Researcher: The binder covers a surface of loops, helix and strand, with tryptophans and other hydrophobic residues beside a charged patch. The target is a bacterial Activator of Hsp90 ATPase homologue 1/2-like C-terminal domain-containing protein.

Target: MNQPSPAHELLVRKNITVAASPERAFEVFAREMGSWWPLPTHHIGAAEAVDVVVEPFAGGRWFERGADGIECDWGGVIAWEPPHRLLLAWELDAEWKHDPSVRSEVEVRFVPEGGGTRVELEHRKLSVFGERAAELRGILDSPGGWGGMLQEFAAKAR

Starting 64-residue minibinder: DLFDPYFYNPRYRRLFKRLRKLLKKIKKRGYPTFRDVIKIRYFERKLKDDPGAYAYFKYLLSLV

Predicted complex (target, then binder):
Amino acid sequence: MNQPSPAHELLVRKNITVAASPERAFEVFAREMGSWWPLPTHHIGAAEAVDVVVEPFAGGRWFERGADGIECDWGGVIAWEPPHRLLLAWELDAEWKHDPSVRSEVEVRFVPEGGGTRVELEHRKLSVFGERAAELRGILDSPGGWGGMLQEFAAKAR
Amino acid sequence: DLFDPYFYNPRYRRLFKRLRKLLKKIKKRGYPTFRDVIKIRYFERKLKDDPGAYAYFKYLLSLV
Repeated sequence: MNQPSPAHELLVRKNITVAASPERAFEVFAREMGSWWPLPTHHIGAAEAVDVVVEPFAGGRWFERGADGIECDWGGVIAWEPPHRLLLAWELDAEWKHDPSVRSEVEVRFVPEGGGTRVELEHRKLSVFGERAAELRGILDSPGGWGGMLQEFAAKAR
Repeated sequence: DLFDPYFYNPRYRRLFKRLRKLLKKIKKRGYPTFRDVIKIRYFERKLKDDPGAYAYFKYLLSLV
């Protein structure tokens, strides 16, 4: 069996089917992320998180807003291609601190499927975490990671 | 063995009490949250330079 490179194997892949059009699924995922993201437990700022924002254009910001009015960057928007594709730069290091040099990628595709949409998420390039890459992959792959977050998203994307 | 080797250690007693409480919550839930990861990194930084304490920290993590 071949020996795949760390970059090819170090990823999290999740998908979920929602009972919404690709346009609606994209809207809920990208423009309404604050409505489904588990803000009380999944934020990096000191204050309570009250929103998450993905700016709707390539080169835009991806950040949380705290109750104290402080914005904490999570990364940026690499590609904004509604309704079919969103590509985000994840710029949080292994301690969940913002560091633009520690860049992994979250690609989300919205594929028509039987009157609804299959939402396919891939968080890749996890080798940027170095010796913590396997640990971070495990966290992101856990029920408290992308799978659980996609369940919350699906509950909103109707 | 579940005995706490740092129970009488004034430097680490409170730190391990807090860590065990956190890990119990994580084990009951079945996964860590992002805030839990931040807290675990804090404990790691406080214990990393003491080989015995760090070994016990790693042992406790292995139970979760």

Modeller: Every structure and binding effect here is computed, not measured.

Researcher: The first trial makes binder edits F34M and R41I. F34, in helix 2, touches target H42, W90 and W96 and shares a backbone hydrogen bond with T41. R41 meets target A94, E95 and R132 and salt-bridges E135. Should the pair be avoided?

Modeller: Yes, predicted binding drops sharply, leaving no reliable placement. Losing an aromatic ring, a salt bridge or both could explain it.

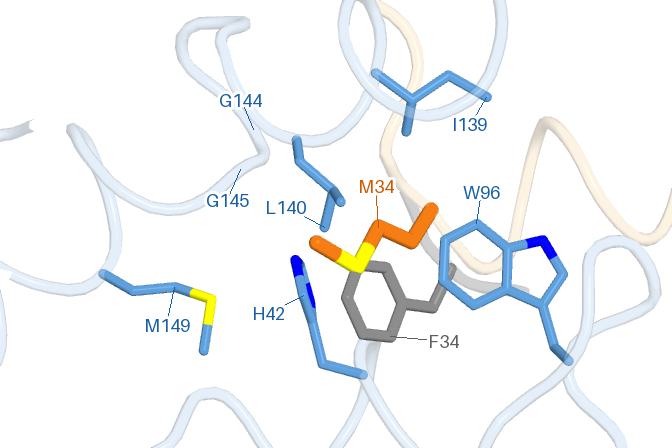
F34M, old side chain gray and new orange, with target residues including H42, W96 and I139 in blue. The close-ups each come from a single predicted structure, whose polar contacts are dashed; the text counts only contacts that most of the models share.

Researcher: Binder R35 touches target T41 and H43 and hydrogen-bonds to the backbone of H43, I44 and G45. V37 rests against target W96 and I139. R35Q with V37A: gain, loss, or wash?

Modeller: A predicted gain, making this the baseline, the design later edits build on. Q35 keeps the bonds to target T41 and H43, and A37 touches only W96. Binder F34 gains target I139 and binder I38 gains target I44, while R41 loses its A94 bond and R132 packing. Smaller side chains may let the helix settle differently, though neither edit is isolated.

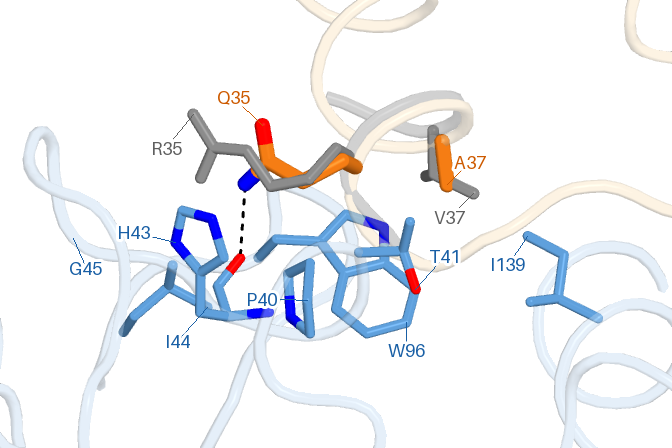
R35Q and V37A with target T41, H43, W96 and I139.

Researcher: Binder Y31 lies against target loop residues P143 and G144, and R41 still pairs with target E135. Does Y31T with R41K make a weaker or stronger partner?

Modeller: Much weaker in the prediction, with no dependable pose. Threonine may cover the loop poorly, and lysine, though positive, lacks arginine's hydrogen-bonding geometry.

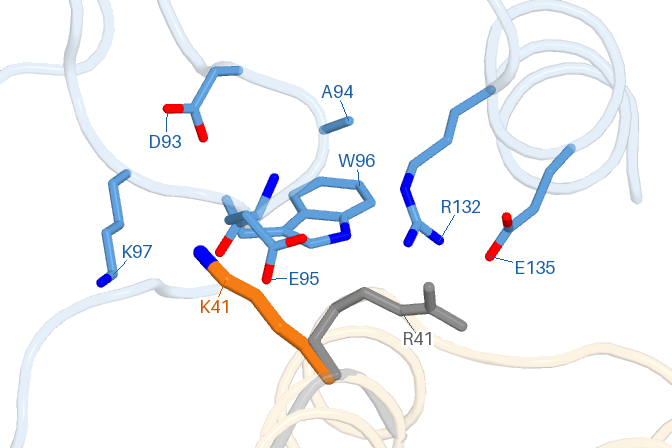
R41K with target E95, R132 and E135.

Researcher: Binder Q35 holds target T41 and H43, A37 touches W96, and R41 pairs with E135. Should Q35T, A37E and R41H together be avoided?

Modeller: Yes, modelled binding drops. The binder sits differently, and none of the new residues keeps steady contact. The polar links probably suffer, and glutamate may suit tryptophan's surface poorly.

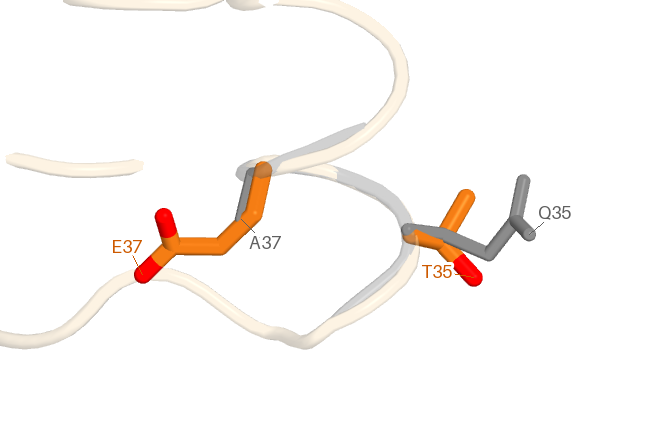
Q35T and A37E, with no target residue near enough to draw.

Researcher: Q35H changes that same loop contact, and E44H replaces the binder's salt bridge partner for target R132. Gain, loss, or wash?

Modeller: A computed loss. The binder shifts, neither histidine holds the target, and binder Y31, T33 and F34 lose target P143, H42 and I139 respectively. Histidine may reproduce neither glutamine's hydrogen bonding nor glutamate's attraction.

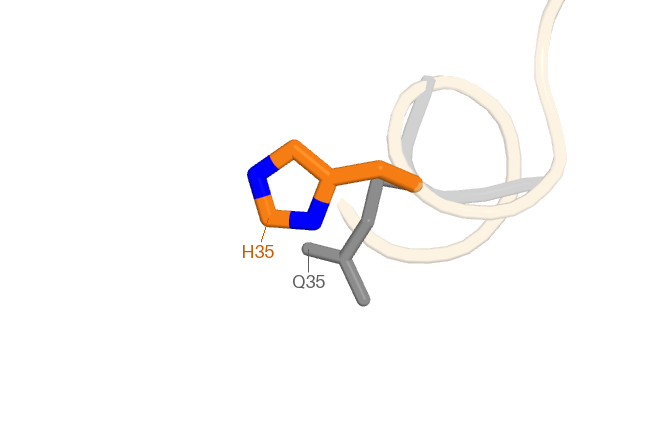
Q35H, with no target residue in drawing range.

Researcher: Y31N and F34L replace the binder's ring on target P143 and its ring among H42, W90, W96, I139 and L140. Weaker or stronger?

Modeller: Far weaker, the prediction suggests, and no clear docking emerges. Both replacements are smaller, so lost packing is plausible.

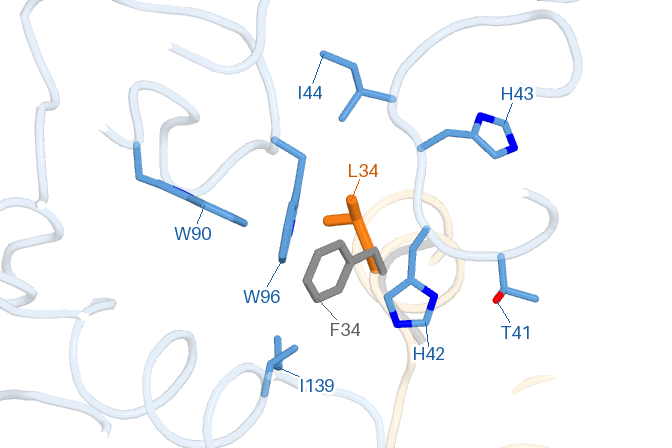
F34L with target H42, W90 and W96.

Researcher: Y31F, F34L and E44S change those two rings and the bridge to target R132. Should that combination be avoided?

Modeller: Yes, expected binding falls steeply, with no trustworthy pose. Position 31 stays aromatic, so I suspect the other edits, but tyrosine's hydroxyl could matter too.

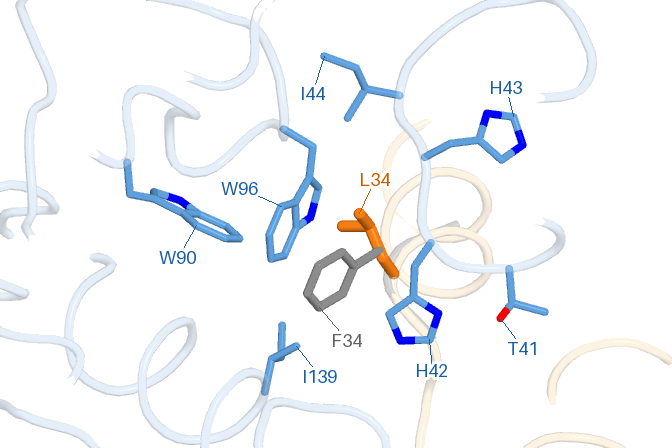
F34L amid target W90, W96 and I139.

Researcher: Binder F7 and Y8, in a loop, and L61, in helix 3, have no steady target contact. Quick check on F7E, Y8K and L61V: gain, loss, or wash?

Modeller: A predicted gain, and all three join the baseline. The new residues make no steady contact either, so the interface doesn't explain it.

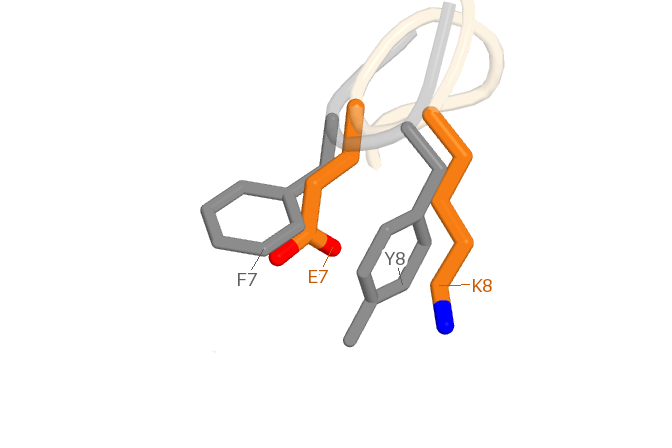
F7E and Y8K, with no target residue close enough to show.

Researcher: Binder A37 touches target W96, and R45 salt-bridges target E95. Is the A37E, R45K variant weaker or stronger?

Modeller: Much weaker as modelled, without a settled placement. Both trials containing A37E lose, suggesting charge is unwelcome beside W96, though lysine may also weaken the bridge.

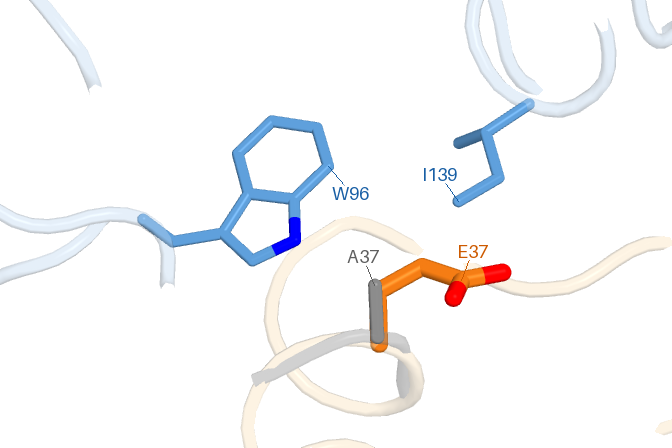
A37E with target W96 and I139.

Researcher: Binder D4, in a loop, and Y56, in helix 3, lack steady target contacts. Should D4E with Y56A be avoided?

Modeller: No, predicted binding improves, and both enter the baseline. Neither gains a steady contact, and binder P32 loses its packing against target I139, so the cause is unclear.

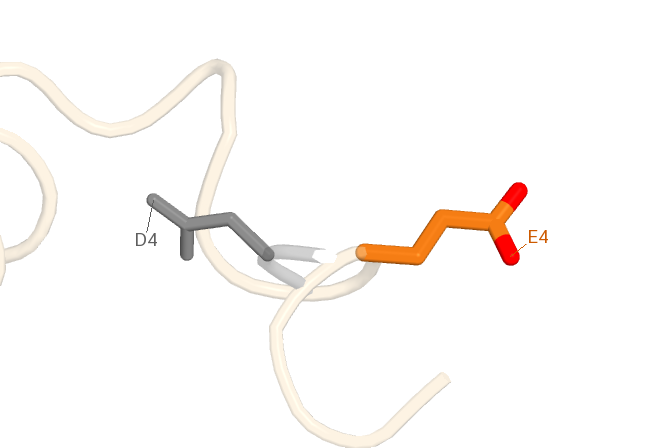
D4E, with no target residue near enough to draw.

Researcher: Binder P32 now only grazes target I139, S142 and G144, while R41 meets E95, R132 and E135. P32A with R41W: gain, loss, or wash?

Modeller: A large computed loss, with no convincing pose. Tryptophan cannot form the salt bridge, and removing proline may loosen the binder's loop.

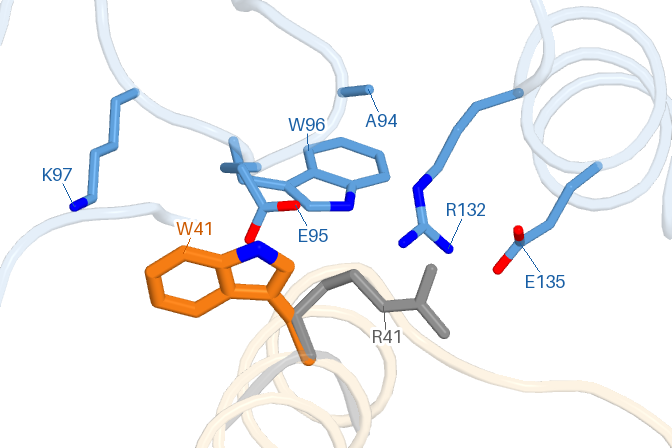
R41W with target E95, R132 and E135.

Researcher: Binder Y31 covers target P143 and G144, I38 touches target I44 and W96, and R41 bridges to E135. Weaker or stronger with Y31W, I38L and R41N?

Modeller: Far weaker by prediction, and its position is unresolved. Asparagine is short and neutral, and the other edits may be the wrong shape despite staying hydrophobic.

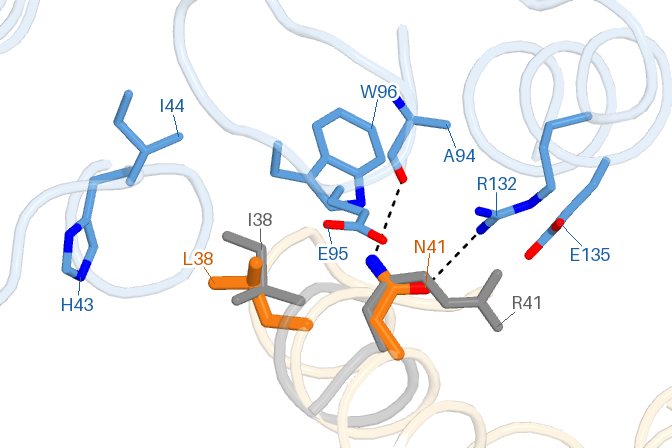
R41N and I38L with target I44, W96 and E135.

Researcher: Binder F34 sits against the target's tryptophans, and E44 pairs with target R132 but lies near negative E95. Should F34L with E44L be avoided?

Modeller: Yes, modelled binding drops heavily, with no reliable docking. Any relief of repulsion seems outweighed by losing the ring, the bridge or both.

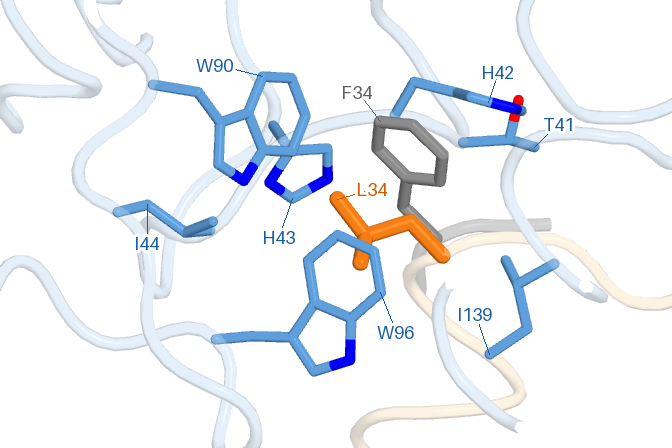
F34L beside target H42, W90 and W96.

Researcher: I38M changes the binder's contact with target I44 and W96, and E44Q its bridge to R132. Gain, loss, or wash?

Modeller: A large predicted loss, leaving the pose uncertain. Glutamine keeps roughly the size but not the charge, and flexible methionine may fit less snugly than branched isoleucine.

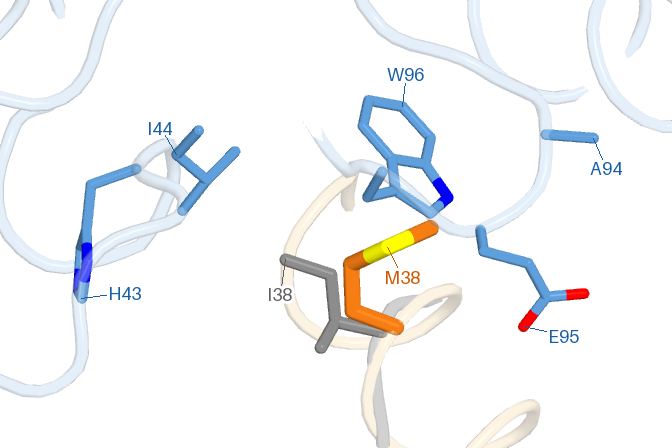
I38M with target I44 and W96.

Researcher: I38L alters that same hydrophobic contact, and R41Q the bridge to target E135. Weaker or stronger?

Modeller: Much weaker as computed, with no credible placement. Leucine's different branching or glutamine's missing charge could be responsible.

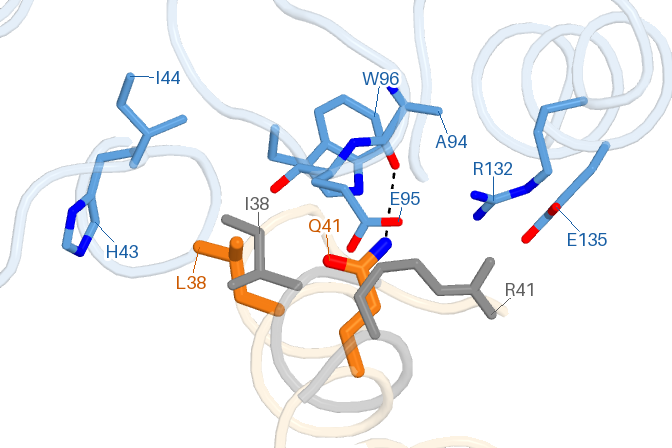
R41Q and I38L with target I44, W96 and E135.

Researcher: Binder Y31 lies on target P143 and G144, and Q35 against T41 and H43. Should Y31K with Q35K be avoided?

Modeller: Yes, expected binding drops sharply, and no pose is dependable. Lysine offers neither a flat ring nor an amide, which these loops may prefer.

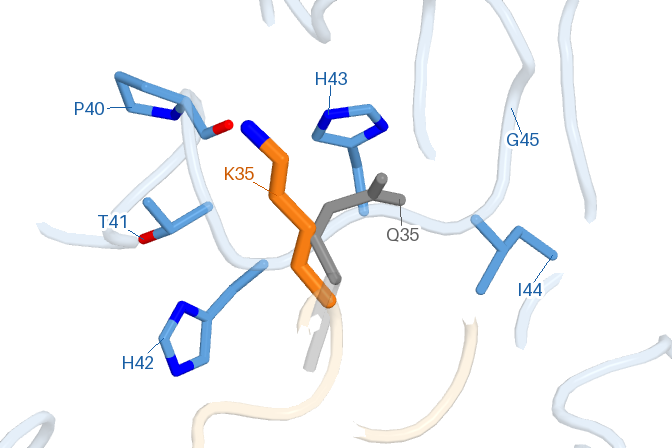
Q35K with target T41, H43 and G45.

Researcher: Which design is best overall?

Modeller: The baseline carrying D4E, F7E, Y8K, R35Q, V37A, Y56A and L61V. It is predicted to bind far better than the start, with a confidently modelled interface.

Its sequence: DLFEPYEKNPRYRRLFKRLRKLLKKIKKRGYPTFQDAIKIRYFERKLKDDPGAYAAFKYLVSLV

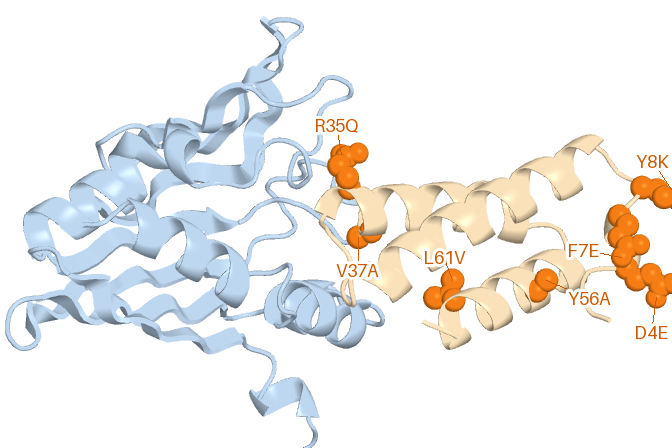
The final complex, target pale blue and binder pale orange, with side chains that differ from the start as orange spheres.

Researcher: What does this target want from a binder?

Modeller: The predictions favor a hydrophobic centre on helix 2: aromatic F34 against target W90 and W96, branched I38 against target I44 and W96, and small, uncharged A37. Beside it, binder Y31 lays a ring on target P143 and G144, T33 touches target T41 and H42, and Q35 offers an amide to the backbone of target H43. Complementary charges complete the site, with binder R41, E44 and R45 pairing with target E135, R132 and E95 respectively.

The predictions disfavor combinations that replace either ring, reshape position 38, put glutamate at 37 or disturb those salt bridges, even with similar side chains. Positions without steady target contact leave more room for change. Because the edits always come in groups, each single-position preference remains an inference.